Researcher: The binder covers a surface of strands and adjoining loops on a lipocalin family protein from Flavobacteriaceae.

The target sequence is MFRSFILLLILSFLVSCNEKKETDEFTGLWLVKKVKVGKEEMTPNARWMNFKEDSTQISGNGWLQHSYGTWSLKDNRLKISNKNGVTDVAEPFKVELKENKMLWERKEEGQDVTVYLERINKIPSSEGNKLLGLWELKSKKIDSVDSKKLVNPKSTLYLRWDNIYVIENSLKNKKYGVYKIHGHKPELQMVNYGETPKFKFYKFTVEKDKLTLRSTDNKEELSYVRVHQFLQ

The starting minibinder is DDDEDEDEEIILRILKKAIYFMIINGPKATLEQLKERFVDKDLKDASESLKEKFLKLLEKLFEAFQKAFKDPEFSKQEKDFKYNLLY

Co-folded model of the target and the binder:
């Protein structure tokens, strides 16, 4: 008789533990595999999210964590609230979760948005990782002028891991700024500080030790070769 | 001078935060908000000369951002970059 009461108590605890495991299916590290916005399809650049059991979340692209805040999931409706200034004003996502895959759906400004996610154990490298380091300017083309000899070959661009960049010219003068990598496209924004702050948007291509920056108005093209020093 | 190198790194770190604040908040950002956040709080214990140097740079950046946000093409590009941070 006494042993039967102990067995019933143990079974009670097992049932209680089972309720906690249902929330564990959502938590953890996820990689965004594909995003559809209307008819356009995108593959985000190592876009990851970590949903923690305490209802906090962090997210980023590759090595760069850039977002944090909270999450809530109620009736298969996901709301993400970023505390670092990225505001989500749309309706909560409808979530479908099965094993190691997850699908988010909602409308944004009249367009269907679908996000496909898979659970991961390790954050993969991003295209942004390839940009890190020191680059020597080899050619510059402006307004389609074929300028074979216009380049200052001693100018360097240093793309730091902390999203600061440094341009150093042949006279050892340094210019600083901030860069930001687009989460879905091979695009880069640069903003310098100083006497005359300017904004530059580039499409980038990295092939081994070659970097090409093309301005979005197609008027400027910069070609660099990597200078090998330290890895980030 | 070693102090100048340390001051430059402080300026770079906090100016980066200010730049992101202006990108995220767009034309609604005010110079008063930037001063309160990044001069009065983040640089609270900094020397007055460092605060003045930072403020001069901040004012130039703020002016440049406000002018840039008047351009519809710039605003469209910034929205595209900001929007993709959600997914």
């Amino acid at each position: 008789m006494f042993r039967s009461f102990i067995l019933l108590l143990i079974l009670s605890f097992l049932v209680s533990c089972n309720e906690k495991k249902e929330t564990d299916e959502f938590t953890g590290l996820w990689l965004v595999k594909k995003v559809k916005v209307g008819k356009e399809e995108m593959t985000p650049n190592a876009r990851w999210m970590n949903f923690k059991e305490d209802s906090t979340q962090i997210s980023g692209n590759g090595w760069l964590q850039h977002s944090y805040g909270t999450w809530s999931l109620k009736d298969n409706r996901l709301k993400i609230s970023n505390k670092n200034g990225v505001t989500d004003v749309a309706e909560p996502f409808k979530v479908e979760l099965k094993e190691n895959k997850m699908l988010w759906e909602r409308k944004e400004e009249g367009q269907d948005v679908t996000v496909y996610l898979e659970r991961i154990n390790k954050i993969p490298s991003s295209e942004g990782n390839k940009l890190l380091g020191l680059w020597e300017l080899k050619s510059k083309k402006i307004d389609s002028v074929d300028s074979k000899k216009l380049v200052n070959p001693k100018s360097t661009l240093y793309l730091r891991w902390d999203n600061i960049y440094v341009i150093e010219n042949s006279l050892k003068n340094k210019k600083y700024g901030v860069y930001k990598i687009h989460g879905h496209k091979p695009e880069l924004q640069m903003v310098n500080y100083g006497e005359t702050p300017k904004f530059k948007f580039y499409k980038f291509t990295v092939e081994k030790d070659k970097l090409t920056l093309r301005s979005t108005d197609n008027k400027e093209e910069l070609s660099y070769v990597r200078v090998h020093q330290f890895l980030q | 001078d070693d102090d100048e190198d340390e001051d430059e790194e402080i300026i770079l770190r906090i100016l980066k935060k200010a730049i992101y604040f202006m990108i995220i908040n767009g034309p609604k950002a005010t110079l008063e908000q930037l001063k309160e956040r990044f001069v009065d709080k983040d640089l609270k214990d900094a020397s007055e000369s460092l605060k003045e140097k930072f403020l001069k740079l901040l004012e130039k950046l703020f002016e440049a951002f406000q002018k840039a946000f008047k351009d519809p093409e710039f605003s469209k590009q910034e929205k595209d970059f900001k929007y993709n941070l959600l997914y």

Modeller: That surface mixes aromatic and aliphatic patches with charged residues. All structures and outcomes here are computed, with no assay behind them.

Researcher: Binder K17, in helix 1, has no stable target contact. Tell me what K17Y does to affinity.

Modeller: It leaves predicted affinity about unchanged, so the starting design remains the parent sequence. Tyrosine meets target N84 while binder I24 leaves target G85, possibly an even trade.

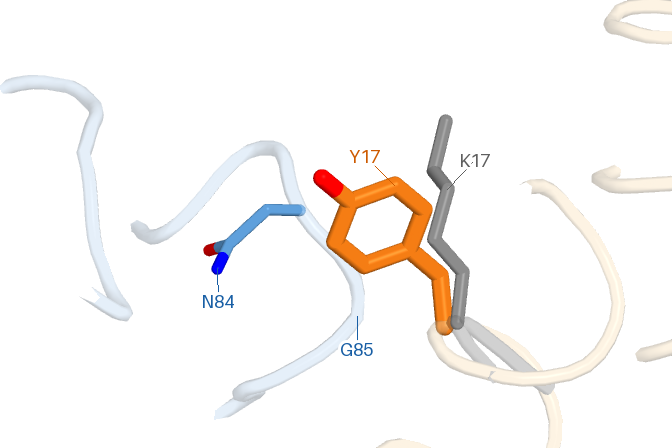
K17Y near target N84 and G85, with the old side chain gray, the new orange and target residues blue. These views use one predicted model apiece and draw its polar contacts as dashes; only those that persist from model to model count as bonds in the text.

Researcher: In helix 4, F81 nestles against target K180, H182, E187, L188, Q189 and F201; binder N84, in the tail, hydrogen-bonds to target H182 and H184. Should F81Y/N84D be considered a gain-of-binding variant?

Modeller: No, predicted binding falls sharply. Tyrosine keeps only target H182, and aspartate bonds instead to target G183's backbone. Lost packing may explain it, but neither substitution is isolated.

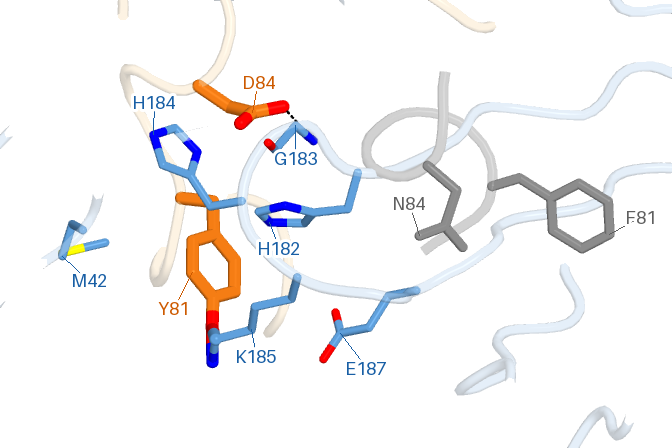
F81Y/N84D near target H182, G183 and H184.

Researcher: E9, in helix 1, forms a salt bridge with target R160. Does E9W leave binding intact?

Modeller: Yes, essentially untouched in the prediction, and E9 stays. Tryptophan lies against target R160, I164 and Y176, so packing may compensate for the charge pair.

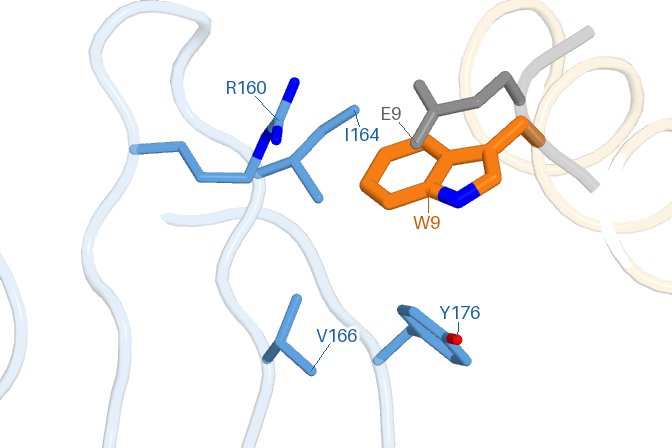
E9W with target R160, I164 and Y176.

Researcher: The tail's L85 touches target H66 and V86, and its backbone bonds to target R47. Is F81M/L85I, which also replaces that nestled phenylalanine, expected to increase affinity?

Modeller: No; a large decrease is expected. Methionine misses target E187 and L188, and isoleucine keeps only the backbone bond. Both are hydrophobic, so shape probably matters.

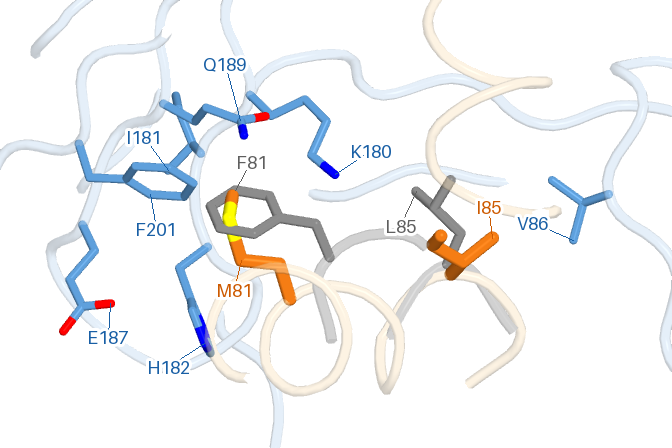
F81M/L85I with target V86, K180, H182 and F201.

Researcher: K79, in helix 4, pairs with target E109. Does K79R/F81Q improve binding?

Modeller: No, it makes predicted binding much worse. Arginine finds no lasting partner, and glutamine only hydrogen-bonds to target K180. Losing the ring's packing may contribute, as may the contacts helix 3 sheds.

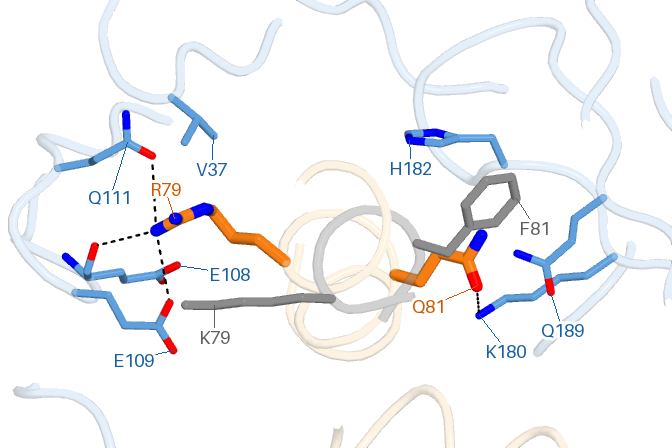
K79R/F81Q near target E109, K180 and H182.

Researcher: L15, in helix 1, rests on target Y193; R37, in helix 2, has no consistent contact. What does L15M/R37K do to affinity?

Modeller: It raises predicted affinity and becomes the parent sequence. Methionine keeps target Y193, binder I11 joins it, and binder I19 reaches target V191. K37 stays unengaged. Flexible methionine may help helix 1 settle, though either substitution could be responsible.

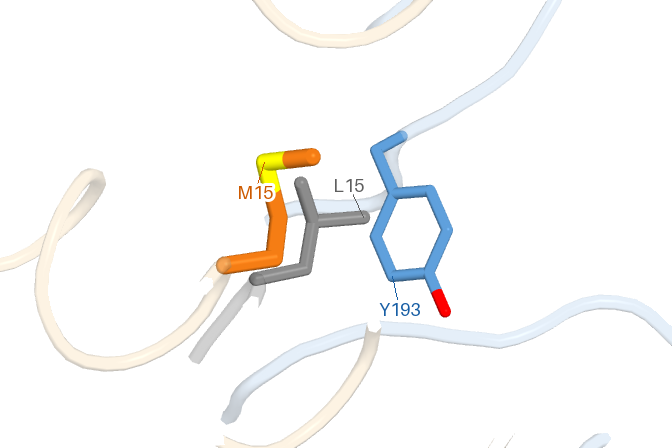
L15M beside target Y193.

Researcher: F74, in helix 4, lies against target F199 and F201, while binder L85 contacts target R47 and V86. Is F74L/L85I a gain-of-binding variant?

Modeller: No, it loses predicted binding. Leucine retains both aromatic partners, and isoleucine's backbone bonds to target R47 and H66. However, packing against target V86 disappears and binder A64 leaves target F199, suggesting a looser fit.

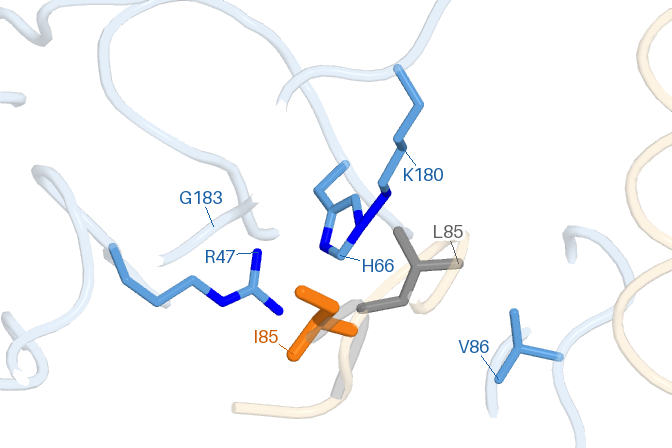
L85I with target R47, H66 and V86.

Researcher: Q77, in helix 4, touches target F201 and hydrogen-bonds to target T216, near F81's site. Does Q77K/F81Y leave binding intact?

Modeller: Yes, modelled binding is about the same, and the parent sequence stands. Lysine keeps target F201 without the hydrogen bond. Tyrosine preserves most of phenylalanine's packing, which may suffice here.

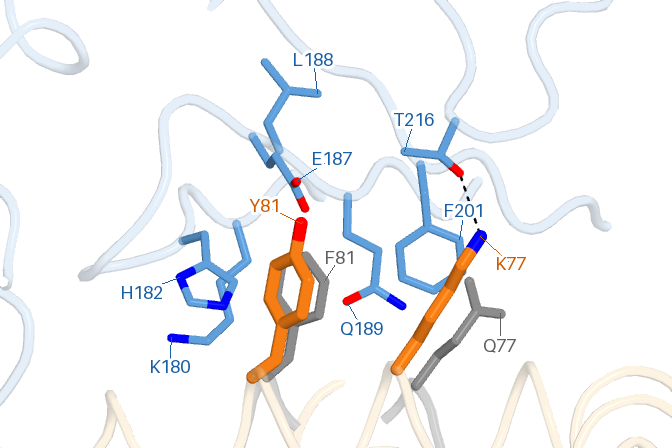
Q77K/F81Y with target H182, F201 and T216.

Researcher: Binder K79 now just grazes target E109, and binder L85 still touches target V86. Is K79Y/L85Q expected to increase affinity?

Modeller: No; little change is expected, so neither is kept. Tyrosine also grazes target E109. Glutamine keeps the bond to target R47, touches target V86 and K180, and bonds to V86's backbone, plausibly replacing leucine's contribution.

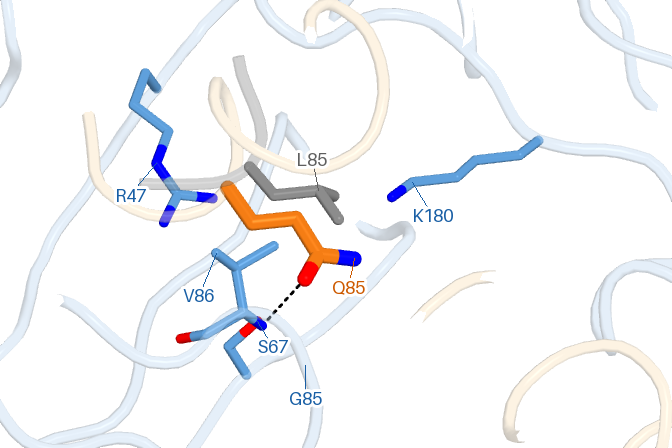
L85Q with target R47, V86 and K180.

Researcher: I24, in helix 1, sits against target G85. Does I24V improve binding?

Modeller: No, it's predicted to be roughly neutral, and I24 stays. The smaller valine touches target V86 and T87, apparently an equivalent hold on that loop.

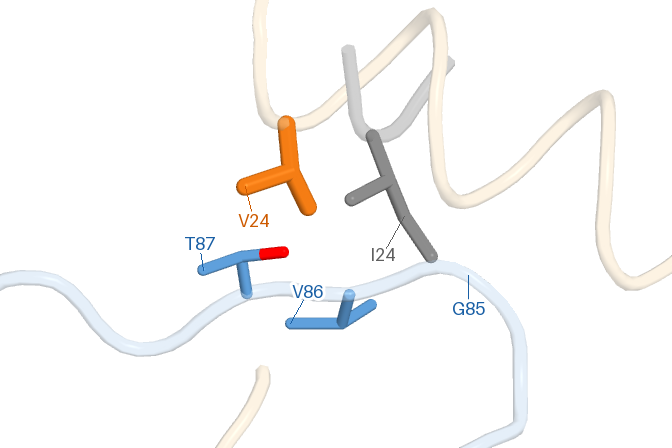
I24V beside target G85, V86 and T87.

Researcher: K16, in helix 1, touches target V178 and bonds to target D162's backbone. Tell me what K16L/F81D, which also removes the ring beside target F201, does to affinity.

Modeller: It leaves computed affinity about level and isn't adopted. The binder shifts: leucine meets target I164, Y176, G177 and Y193, while aspartate contacts target H182 and G183. New helix 1 packing may offset the missing ring.

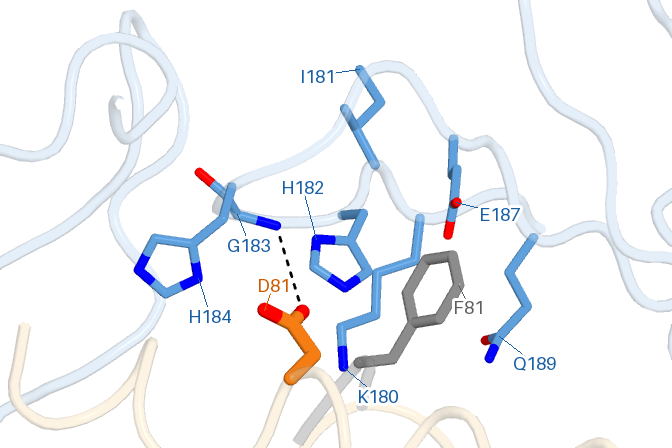
F81D near target H182 and G183.

Researcher: Should K16Q, replacing that same lysine beside target D162 and V178, be considered a gain-of-binding variant?

Modeller: Yes, it gains predicted binding and becomes the parent sequence. Glutamine keeps both contacts and adds target I164, while binder Y83 engages target K180 and Q189. A shorter, neutral hydrogen-bond donor may suit this partly hydrophobic patch.

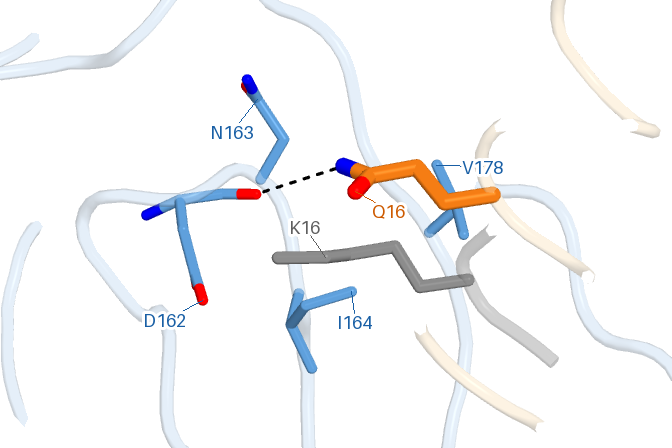
K16Q with target D162, I164 and V178.

Researcher: Binder F81 now touches target H182, E187, L188, Q189 and F201. Does F81Y alone leave binding intact?

Modeller: No, it severely impairs predicted binding. Tyrosine keeps most partners and bonds to target L188's backbone, so local contacts don't explain the drop. Farther away, binder K17 and Y20 lose contacts with the target's N84–V86 loop, perhaps reflecting altered seating.

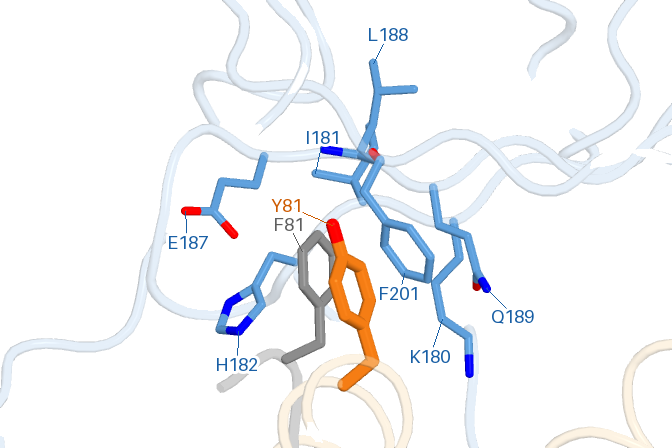
F81Y with target H182, L188, Q189 and F201.

Researcher: Binder K17 now touches target N84, and binder Q77 still bonds to target T216. Is K17Y/Q77K expected to increase affinity?

Modeller: No; a decrease is expected. Tyrosine hydrogen-bonds to target Y68 and lysine pairs with target E187, but binder I11 leaves target Y193, and binder Y83 leaves target K180 and Q189. Those losses may outweigh the additions.

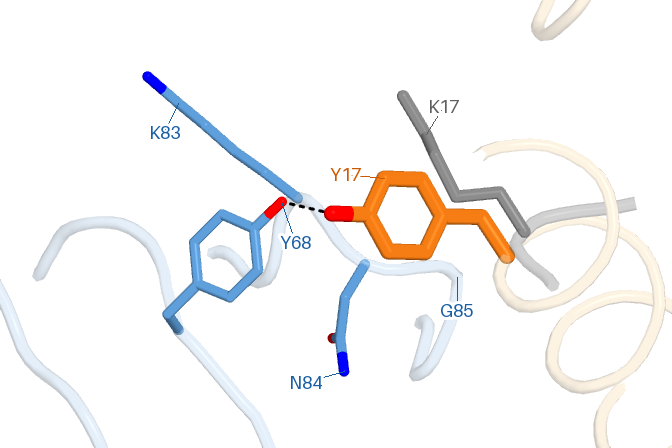
K17Y with target Y68 and N84.

Researcher: R13, in helix 1, pairs with target D162 near the like-charged target R160; binder L85's backbone bonds to target R47 and H66. Does R13Q/L85F improve binding?

Modeller: No, it makes predicted binding worse. Glutamine only brushes the target, and phenylalanine keeps just the bond to target R47. Losing the salt bridge may cost more than relieving repulsion saves, though the bulky ring could also contribute.

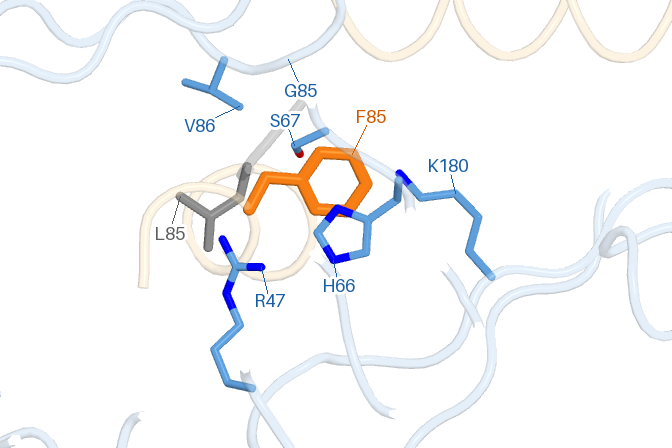
L85F near target R47, H66 and V86.

Researcher: Which design comes out best?

Modeller: The one carrying L15M/K16Q/R37K, with a confidently modelled interface and far better predicted binding than the start.

Its sequence is DDDEDEDEEIILRIMQKAIYFMIINGPKATLEQLKEKFVDKDLKDASESLKEKFLKLLEKLFEAFQKAFKDPEFSKQEKDFKYNLLY

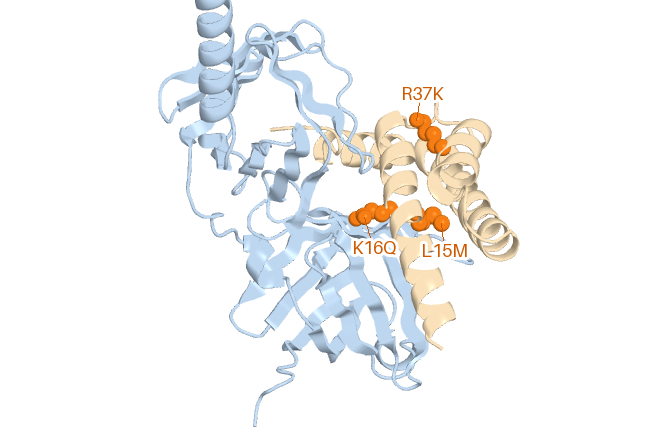
The final complex, target pale blue and binder pale orange, with L15M/K16Q/R37K as orange spheres.

Researcher: What does this target want from a binder?

Modeller: The predictions favor hydrophobic side chains at binder positions 11, 12, 15 and 19, covering target I164, Y176, V178, V191 and Y193. Alongside them, they favor glutamine at 16, and R13 supplies a salt bridge. Binder F65 and F74 cover target F199, phenylalanine at 81 fits beside target H182 and F201, and the tail contributes backbone bonds and Y87's packing, although many of these positions go unvaried.

Binder positions 9 and 24 tolerate the substitutions tried. Avoid replacing F81, which breaks even only alongside certain other substitutions, and be wary of isoleucine or phenylalanine at 85, seen only in losing pairs. A new local contact is not enough: the predictions favor keeping helix 1 and the tail seated together.